Scientist: The target is an HPt domain-containing protein from Saccharomycetales: MSTDTKQETLENSELINWVIFSELLLMDEDEEGFAQSLITTFVEQALGIFKEMDELLSKSSEKNDANLTKLSNLGHYLKGSAAALGLHKIQEECERIQNYGAKISDGFEQSEAAKNVQDWFDCCANALTEAKKYFKESGNLLSDYFDEDFFATSDEPDAEKDTEEPEEAKPEAQS

The starting minibinder is: SEEKEELEEYIKRKAKYLRKQYRELFKAWEDVQEYAREHGDEEAAEMVDELQDLLKDIRKELRELAKLARRLR

Folding the sequences together gives this model.
């Protein structure tokens, strides 16, 4: 796939704010791989934050104001990281999590109907589902653009499948 | 002209310097963000926001240099 075609794919994608992302590509002009390093770090951070959010949303976690505030703070941090890379769909869902964690509604029917703490956790859970969807889509789009699998080393044992037999080469440290 | 070429070289050097500052500041911002998250430190969280603003300022400067470079073509 030619560079022009790959660039057109990014420019036309609803996942990427091309203005912001193209500025990062200019940073590579005199230090090759900088944008890729930022994406690698973002993927690691996002996976860690998603894990923390999943724990707070799990049935074994207390659903109280303190834990809701923790969700809000996690949303705030990931929102900032997504914004810096121009990943505006992820940014939008993280802002929803931040706001719901602060009990701020946003015009969506679920949040307008929220009355108790559990309702706000449910709002966060749905926004987290969307954030994870856009995270996977954006990561795949960027992996195609850079011809690099950004999920290869950061991809945890898949929580949905929980299988222990990936064929990824975790290397052998071998020898 | 010779003056035009010298101005273009100045713009390139300035942009290269600003990109270096951006890369260094970005890595610092990531480190402070991780610290703030791990410790729940409100002062560090404020610094995260301040560093983010500085990163935006550097991008603004780079945009102004790009505009100037286009006018010289």
């Amino acid at each position: 796939m030619s560079t022009d075609t790959k660039q057109e794919t990014l420019e036309n994608s609803e996942l990427i704010n091309w203005v912001i992302f193209s500025e990062l590509l200019l940073m590579d002009e005199d230090e090759e791989g900088f944008a890729q390093s930022l994406i690698t770090t973002f993927v690691e951070q996002a996976l860690g934050i998603f894990k923390e959010m999943d724990e707070l949303l799990s049935k074994s976690s207390e659903k109280n104001d303190a834990n809701l505030t923790k969700l809000s703070n996690l949303g705030h941090y990931l929102k900032g990281s997504a914004a810096a890379l121009g990943l505006h769909k992820i940014q939008e869902e993280c802002e929803r999590i931040q706001n719901y964690g602060a009990k701020i509604s946003d015009g969506f029917e679920q949040s307008e109907a929220a009355k108790n703490v559990q309702d706000w956790f449910d709002c966060c859970a749905n926004a987290l589902t969307e954030a994870k969807k856009y995270f996977k889509e954006s990561g795949n789009l960027l992996s195609d653009y850079f011809d690099e699998d950004f999920f290869a080393t950061s991809d945890e044992p898949d929580a949905e499948k929980d299988t222990e037999e990936p064929e990824e080469a975790k290397p052998e440290a071998q020898s | 002209s010779e003056e035009k070429e010298e101005l273009e070289e100045y713009i390139k050097r300035k942009a290269k310097y600003l990109r270096k500052q951006y890369r260094e500041l970005f890595k610092a911002w990531e480190d402070v963000q991780e610290y703030a998250r791990e410790h729940g430190d409100e002062e560090a969280a404020e610094m995260v926001d301040e560093l983010q603003d500085l990163l935006k300022d550097i991008r603004k400067e780079l945009r102004e240099l790009a505009k100037l470079a286009r006018r010289l073509r």

Colleague: All structures and binding effects here are computed predictions, not measurements.

Scientist: The first trial puts arginine in place of binder Glu6, alanine for Tyr22, arginine for Lys27 and isoleucine for Trp29. On the target, Tyr22 touches Leu24, Met27 and Phe34, Lys27 hydrogen-bonds to Ser37, and Trp29 meets Gly80 and Ala84; Glu6 has no steady partner. Do these edits reduce affinity?

Colleague: No, they raise predicted affinity, making this the incumbent. Arg27 forms a salt bridge with target Glu31 and leans on Phe34. Ala22 keeps only Met27, but binder Phe26 picks up target Leu24 and Met27, perhaps compensating. Arg6 and Ile29 make no lasting contact.

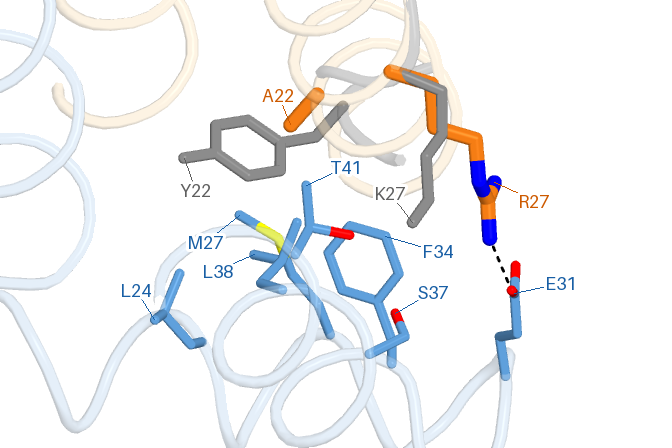
Arginine for Lys27 and alanine for Tyr22 near target Met27, Glu31 and Phe34, with old side chains gray, new ones orange and target residues blue. Each close-up shows one of several predicted models, with close polar atoms joined by dashes; the discussion ignores those that don't recur across predictions.

Scientist: Next comes arginine in place of Gln33, asparagine for Asp49, glutamine for Arg59 and valine for Ala69. Gln33 meets target Tyr77 and Ser81, Asp49 hydrogen-bonds to His76, and Arg59 engages Glu23 and the Ile20 and Ala84 backbones. Ala69 is free. Would the grip tighten or loosen?

Colleague: Loosen greatly, by prediction. Arg33 keeps the old partners and Val69 stays free, but Asn49 and Gln59 only graze the target. Losing their polar bonds probably hurts.

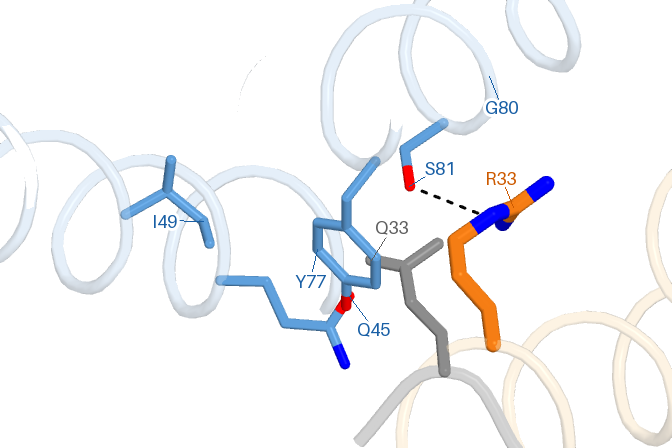
Arginine for Gln33 near target Tyr77 and Ser81.

Scientist: Take aspartate in place of Ala36 and lysine for Arg37. Both originals touch target Tyr77, and Arg37 also reaches Ile49, Leu74 and Glu52. Does this variant bind more tightly than the incumbent?

Colleague: No; modelled binding is weaker. Neither newcomer holds a contact. Aspartate may suit the aromatic surface poorly, and lysine lacks arginine's flat, stackable tip.

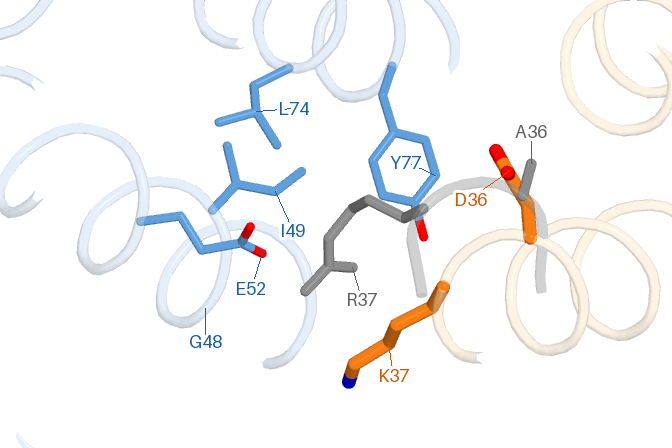
Lysine for Arg37 and aspartate for Ala36 near target Glu52 and Tyr77.

Scientist: Does histidine in place of Arg19, with asparagine for Arg23, reduce affinity? Both arginines lie against target Met27 and pair with Asp30, and Arg23 also engages Glu31 and Phe34.

Colleague: Yes, predicted affinity falls sharply, and the binder has no reliable placement. Shorter, largely neutral residues presumably cannot satisfy that acidic patch.

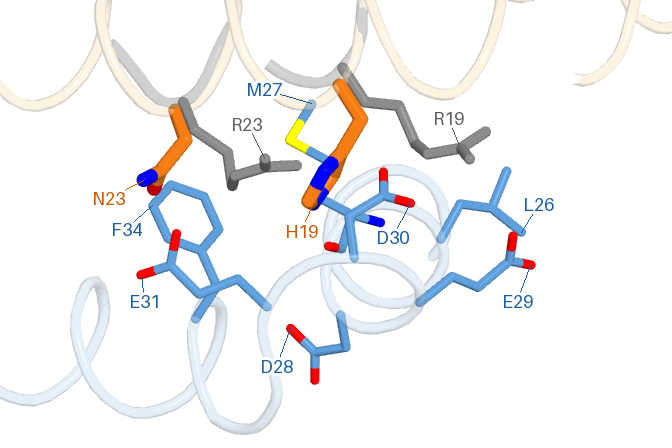
Histidine for Arg19 and asparagine for Arg23, overlaid on the earlier pose near target Asp30 and Glu31.

Scientist: Suppose those positions take asparagine and tryptophan respectively, with glutamine in place of the noncontacting Leu62 and glutamate for Arg63, which pairs with target Glu23. Tighter or looser?

Colleague: Much looser in the model. The binder shifts, with Trp23 against a hydrophobic patch including target Leu24, Phe34 and Leu38, and Asn19 at Glu23. That packing apparently cannot repay the lost arginine salt bridges, and binder Glu24 now approaches the like-charged target Glu31.

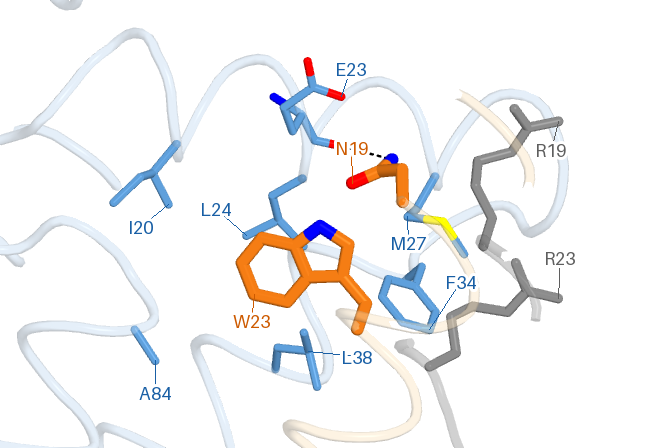
Tryptophan for Arg23 and asparagine for Arg19 near target Glu23, Leu24 and Phe34.

Scientist: Consider serine in place of Glu30, which touches target Thr41, plus leucine for Ala36 and glutamine for Arg37, both beside Tyr77, and glutamate for Arg59, partner of Glu23. Does this bind more tightly?

Colleague: No; computed binding is far weaker, with no trustworthy arrangement. Glu59 would face an acid, so repulsion is one plausible cause.

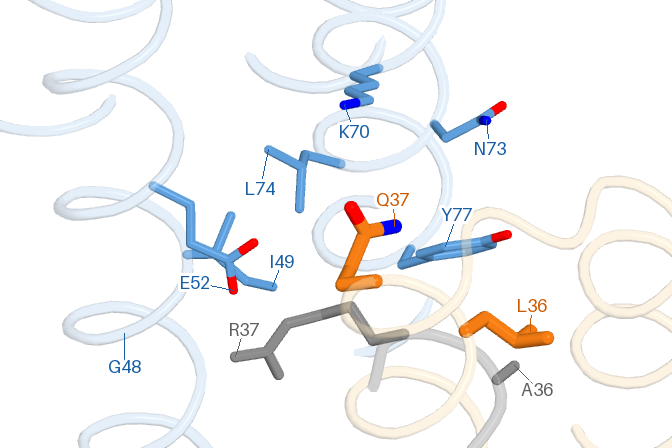
Glutamine for Arg37 and leucine for Ala36 near target Glu52 and Tyr77.

Scientist: Does leucine in place of Arg23, with isoleucine for Arg63, reduce affinity? Arg23 bridges to target Asp30 and Glu31, and Arg63 to Glu23.

Colleague: Yes, steeply, according to a prediction that leaves the docking uncertain. Hydrocarbon side chains can mimic arginine's stem but not its charge, which likely matters here.

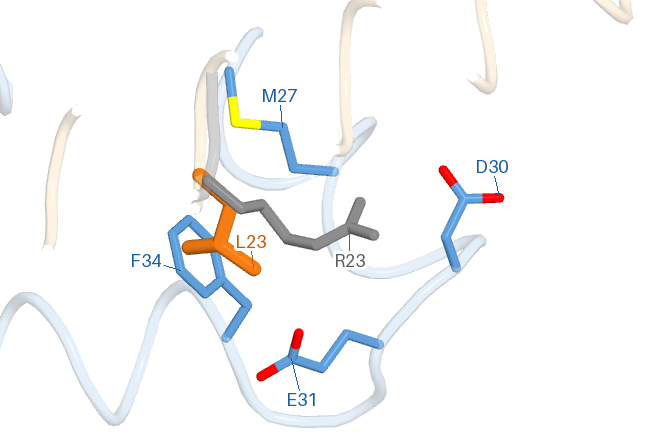
Leucine for Arg23, overlaid on the earlier pose near target Asp30 and Glu31.

Scientist: Now isoleucine in place of Phe26, leucine for Gln33, serine for Arg37 and phenylalanine for Arg59. Phe26 nestles among target Leu24, Met27, Phe34, Leu38 and Ala84; the others reach Ser81, Glu52 and Glu23 respectively. Would the grip tighten or loosen?

Colleague: It is expected to loosen greatly. The binder moves: Leu33 meets target Ile49 and Tyr77, Ser37 bonds to Glu52, and Phe59 finds Met27 and Leu38. Ile26 only skims the surface, suggesting a lost anchor.

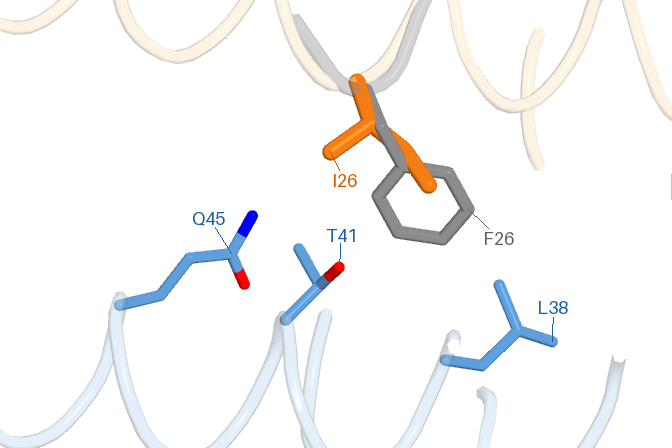
Isoleucine for Phe26 near target Leu38, Thr41 and Gln45, with the old binder overlaid on the new pose.

Scientist: What about leucine in place of Phe26 in that pocket, with tyrosine for Lys16, serine for Glu30 and histidine for Gln52? The latter originals brush target Asp30, touch Thr41 and rest on Gly80 respectively. Is binding tighter?

Colleague: No; predicted binding is weaker. Tyr16 settles on target Asp30 and His52 adds Ala83, Ala84 and a Gly80 hydrogen bond, but Leu26 loses Leu24 and Ser30 hardly reaches Thr41. The smaller side chains may leave gaps.

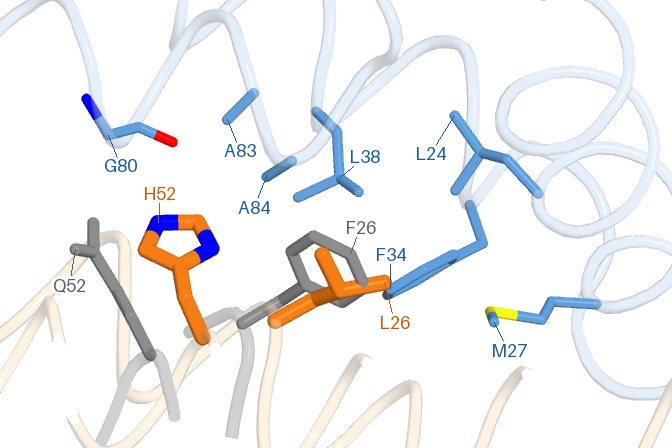
Leucine for Phe26 and histidine for Gln52 near target Leu24, Phe34 and Gly80.

Scientist: Does glutamate in place of Gln33, by target Tyr77 and Ser81, with leucine for Gln52, on Gly80, reduce affinity?

Colleague: No, modelled affinity rises, and this becomes the incumbent. Glu33 adds hydrogen bonds to the backbone of target Gly80 and Ser81, while Leu52 covers Ala83 and Ala84, a small nonpolar surface that should suit it. Either edit could be responsible.

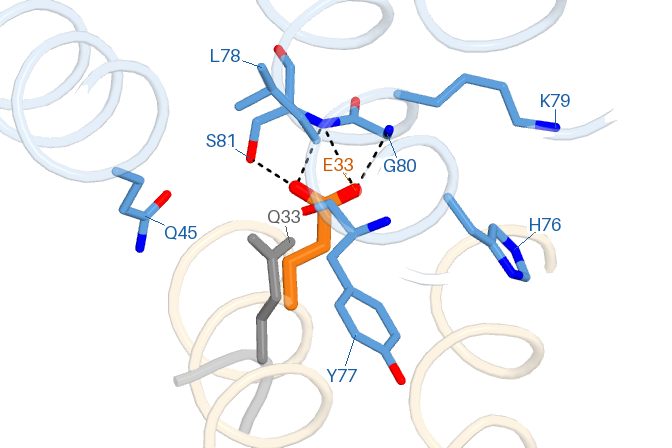
Glutamate for Gln33 near target Tyr77, Gly80 and Ser81.

Scientist: Next is leucine in place of Glu30, now against target Leu38 and Thr41, and proline for Asp41, which grazes Tyr77. Tighter or looser?

Colleague: Tighter, by prediction, so both edits enter the incumbent. Leu30 extends to target Phe42 and Ser81, and the backbone of Pro41 hydrogen-bonds to Tyr77, though Glu33 lets go of Gly80. Exchanging a charge for hydrocarbon in a mostly oily groove plausibly helps.

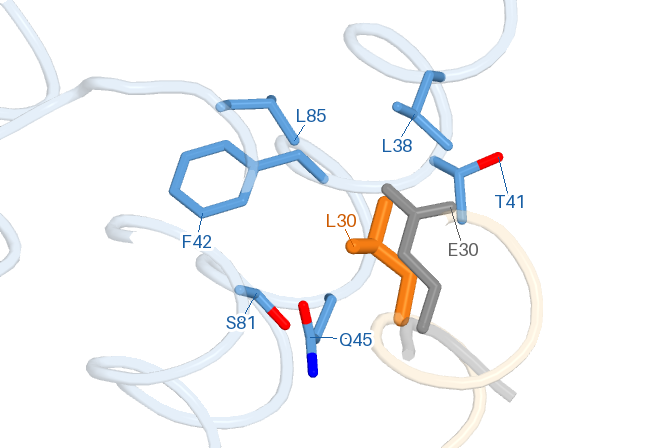
Leucine for Glu30 near target Leu38, Thr41 and Phe42.

Scientist: Take histidine in place of Arg23, asparagine for Ile29, isoleucine for Pro41 and proline for Arg59. The arginines hold target Asp30, Glu31 and Glu23, Ile29 now touches Ala84, and Pro41 bonds to Tyr77. Does this bind more tightly?

Colleague: No; computed binding is far weaker, without a dependable binding position. The arginine salt bridges would vanish, and proline may disrupt the second helix.

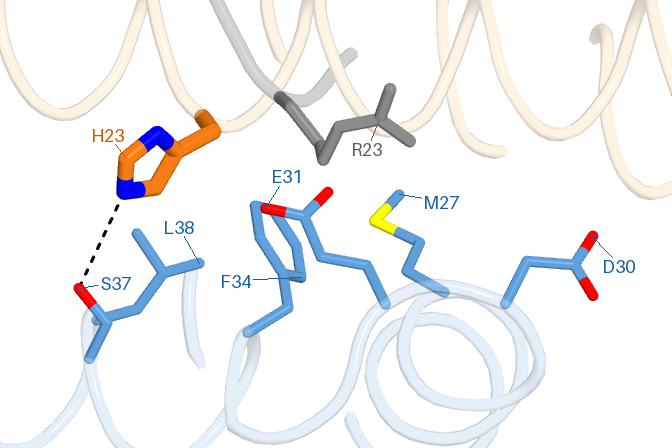
Histidine for Arg23 near target Asp30, Glu31 and Phe34.

Scientist: Does asparagine in place of Phe26, with leucine for Arg27, lysine for Pro41 and glutamine for Leu52, reduce affinity? The originals contact the target's Phe34 pocket, Glu31, Tyr77 and Ala84 respectively.

Colleague: Yes, predicted affinity drops heavily. Asn26 retains only target Phe34 and Leu38, Leu27 forfeits the salt bridge, Lys41 scarcely reaches Tyr77, and Gln52 bonds to Gly80 but leaves Ala84. Thinner hydrophobic packing probably contributes.

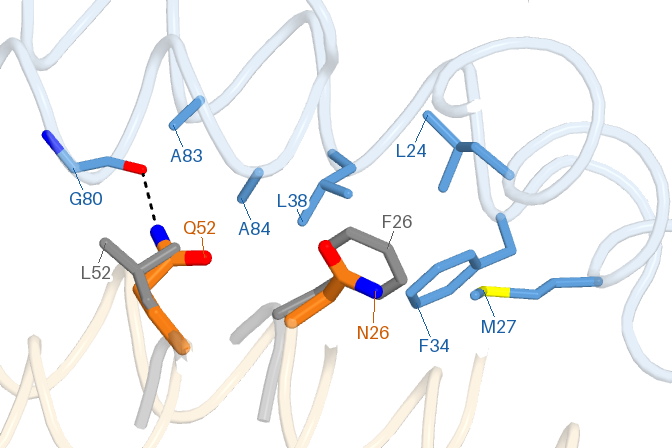
Asparagine for Phe26 and glutamine for Leu52 near target Phe34, Leu38 and Gly80.

Scientist: Would tyrosine in place of both Ala45, against target His76, and Leu52, over Gly80 and Ala84, tighten or loosen the grip?

Colleague: Loosen it greatly, in the model. Tyr45 gains target Asn73 and Tyr77, but Tyr52 keeps only Ala84 and binder Pro41 loses its hydrogen bond. The rings may be too bulky for this close approach.

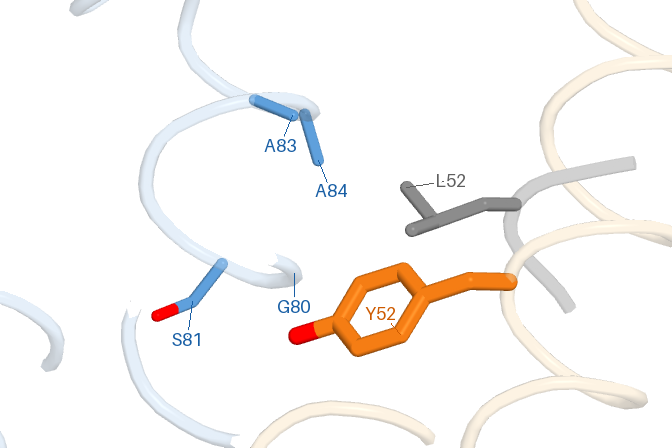
Tyrosine for Leu52 near target Gly80 and Ala84.

Scientist: Consider tyrosine in place of Leu52 again, with serine for Lys16, phenylalanine for Leu30 and valine for Ala44. Lys16 brushes target Asp30, Leu30 fills the Leu38 groove, and Ala44 touches Tyr77. Is binding tighter?

Colleague: No; it is predicted to be far weaker. Ser16 and Val44 keep their partners, Phe30 adds target Leu85, and Tyr52 meets Ala83 and Ala84, while binder Ile29, Val32 and Glu33 lose contacts. Crowding is possible, but the contacts alone don't explain so large a drop.

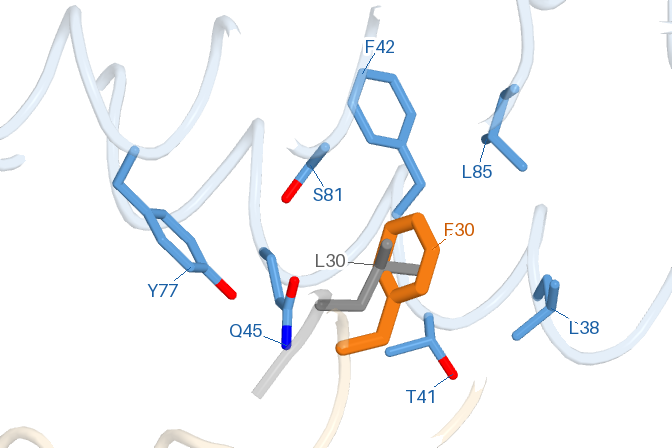
Phenylalanine for Leu30 near target Leu38, Phe42 and Leu85.

Scientist: Which design comes out best?

Colleague: The one from trial eleven, which also carries the edits of trials one and ten and is predicted to bind far better than the start: SEEKERLEEYIKRKAKYLRKQARELFRAILDVEEYAREHGPEEAAEMVDELLDLLKDIRKELRELAKLARRLR

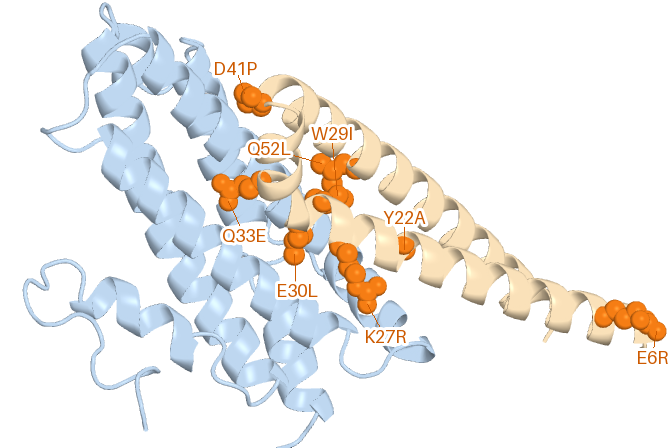
The final complex, with the target pale blue, the binder pale orange and changed side chains as orange spheres.

Scientist: What does this target want from a binder?

Colleague: The predictions favor a hydrophobic center flanked by positive charge. Binder Phe26 and Leu30 fill the groove around target Phe34, Leu38 and Phe42, and Leu52 covers Gly80 and Ala84. Arginines at binder positions 19, 23 and 27 meet the target's acidic Glu29 to Glu31, and those at 59 and 63 meet Glu23. Binder Glu33, Pro41 and small residues at 36 and 44 surround target Tyr77, while Ala45 and Asp49 meet His76.

They disfavor replacing those arginines, shrinking Phe26 or putting tyrosine at 52. Since edits always come in groups, each position's share remains an inference.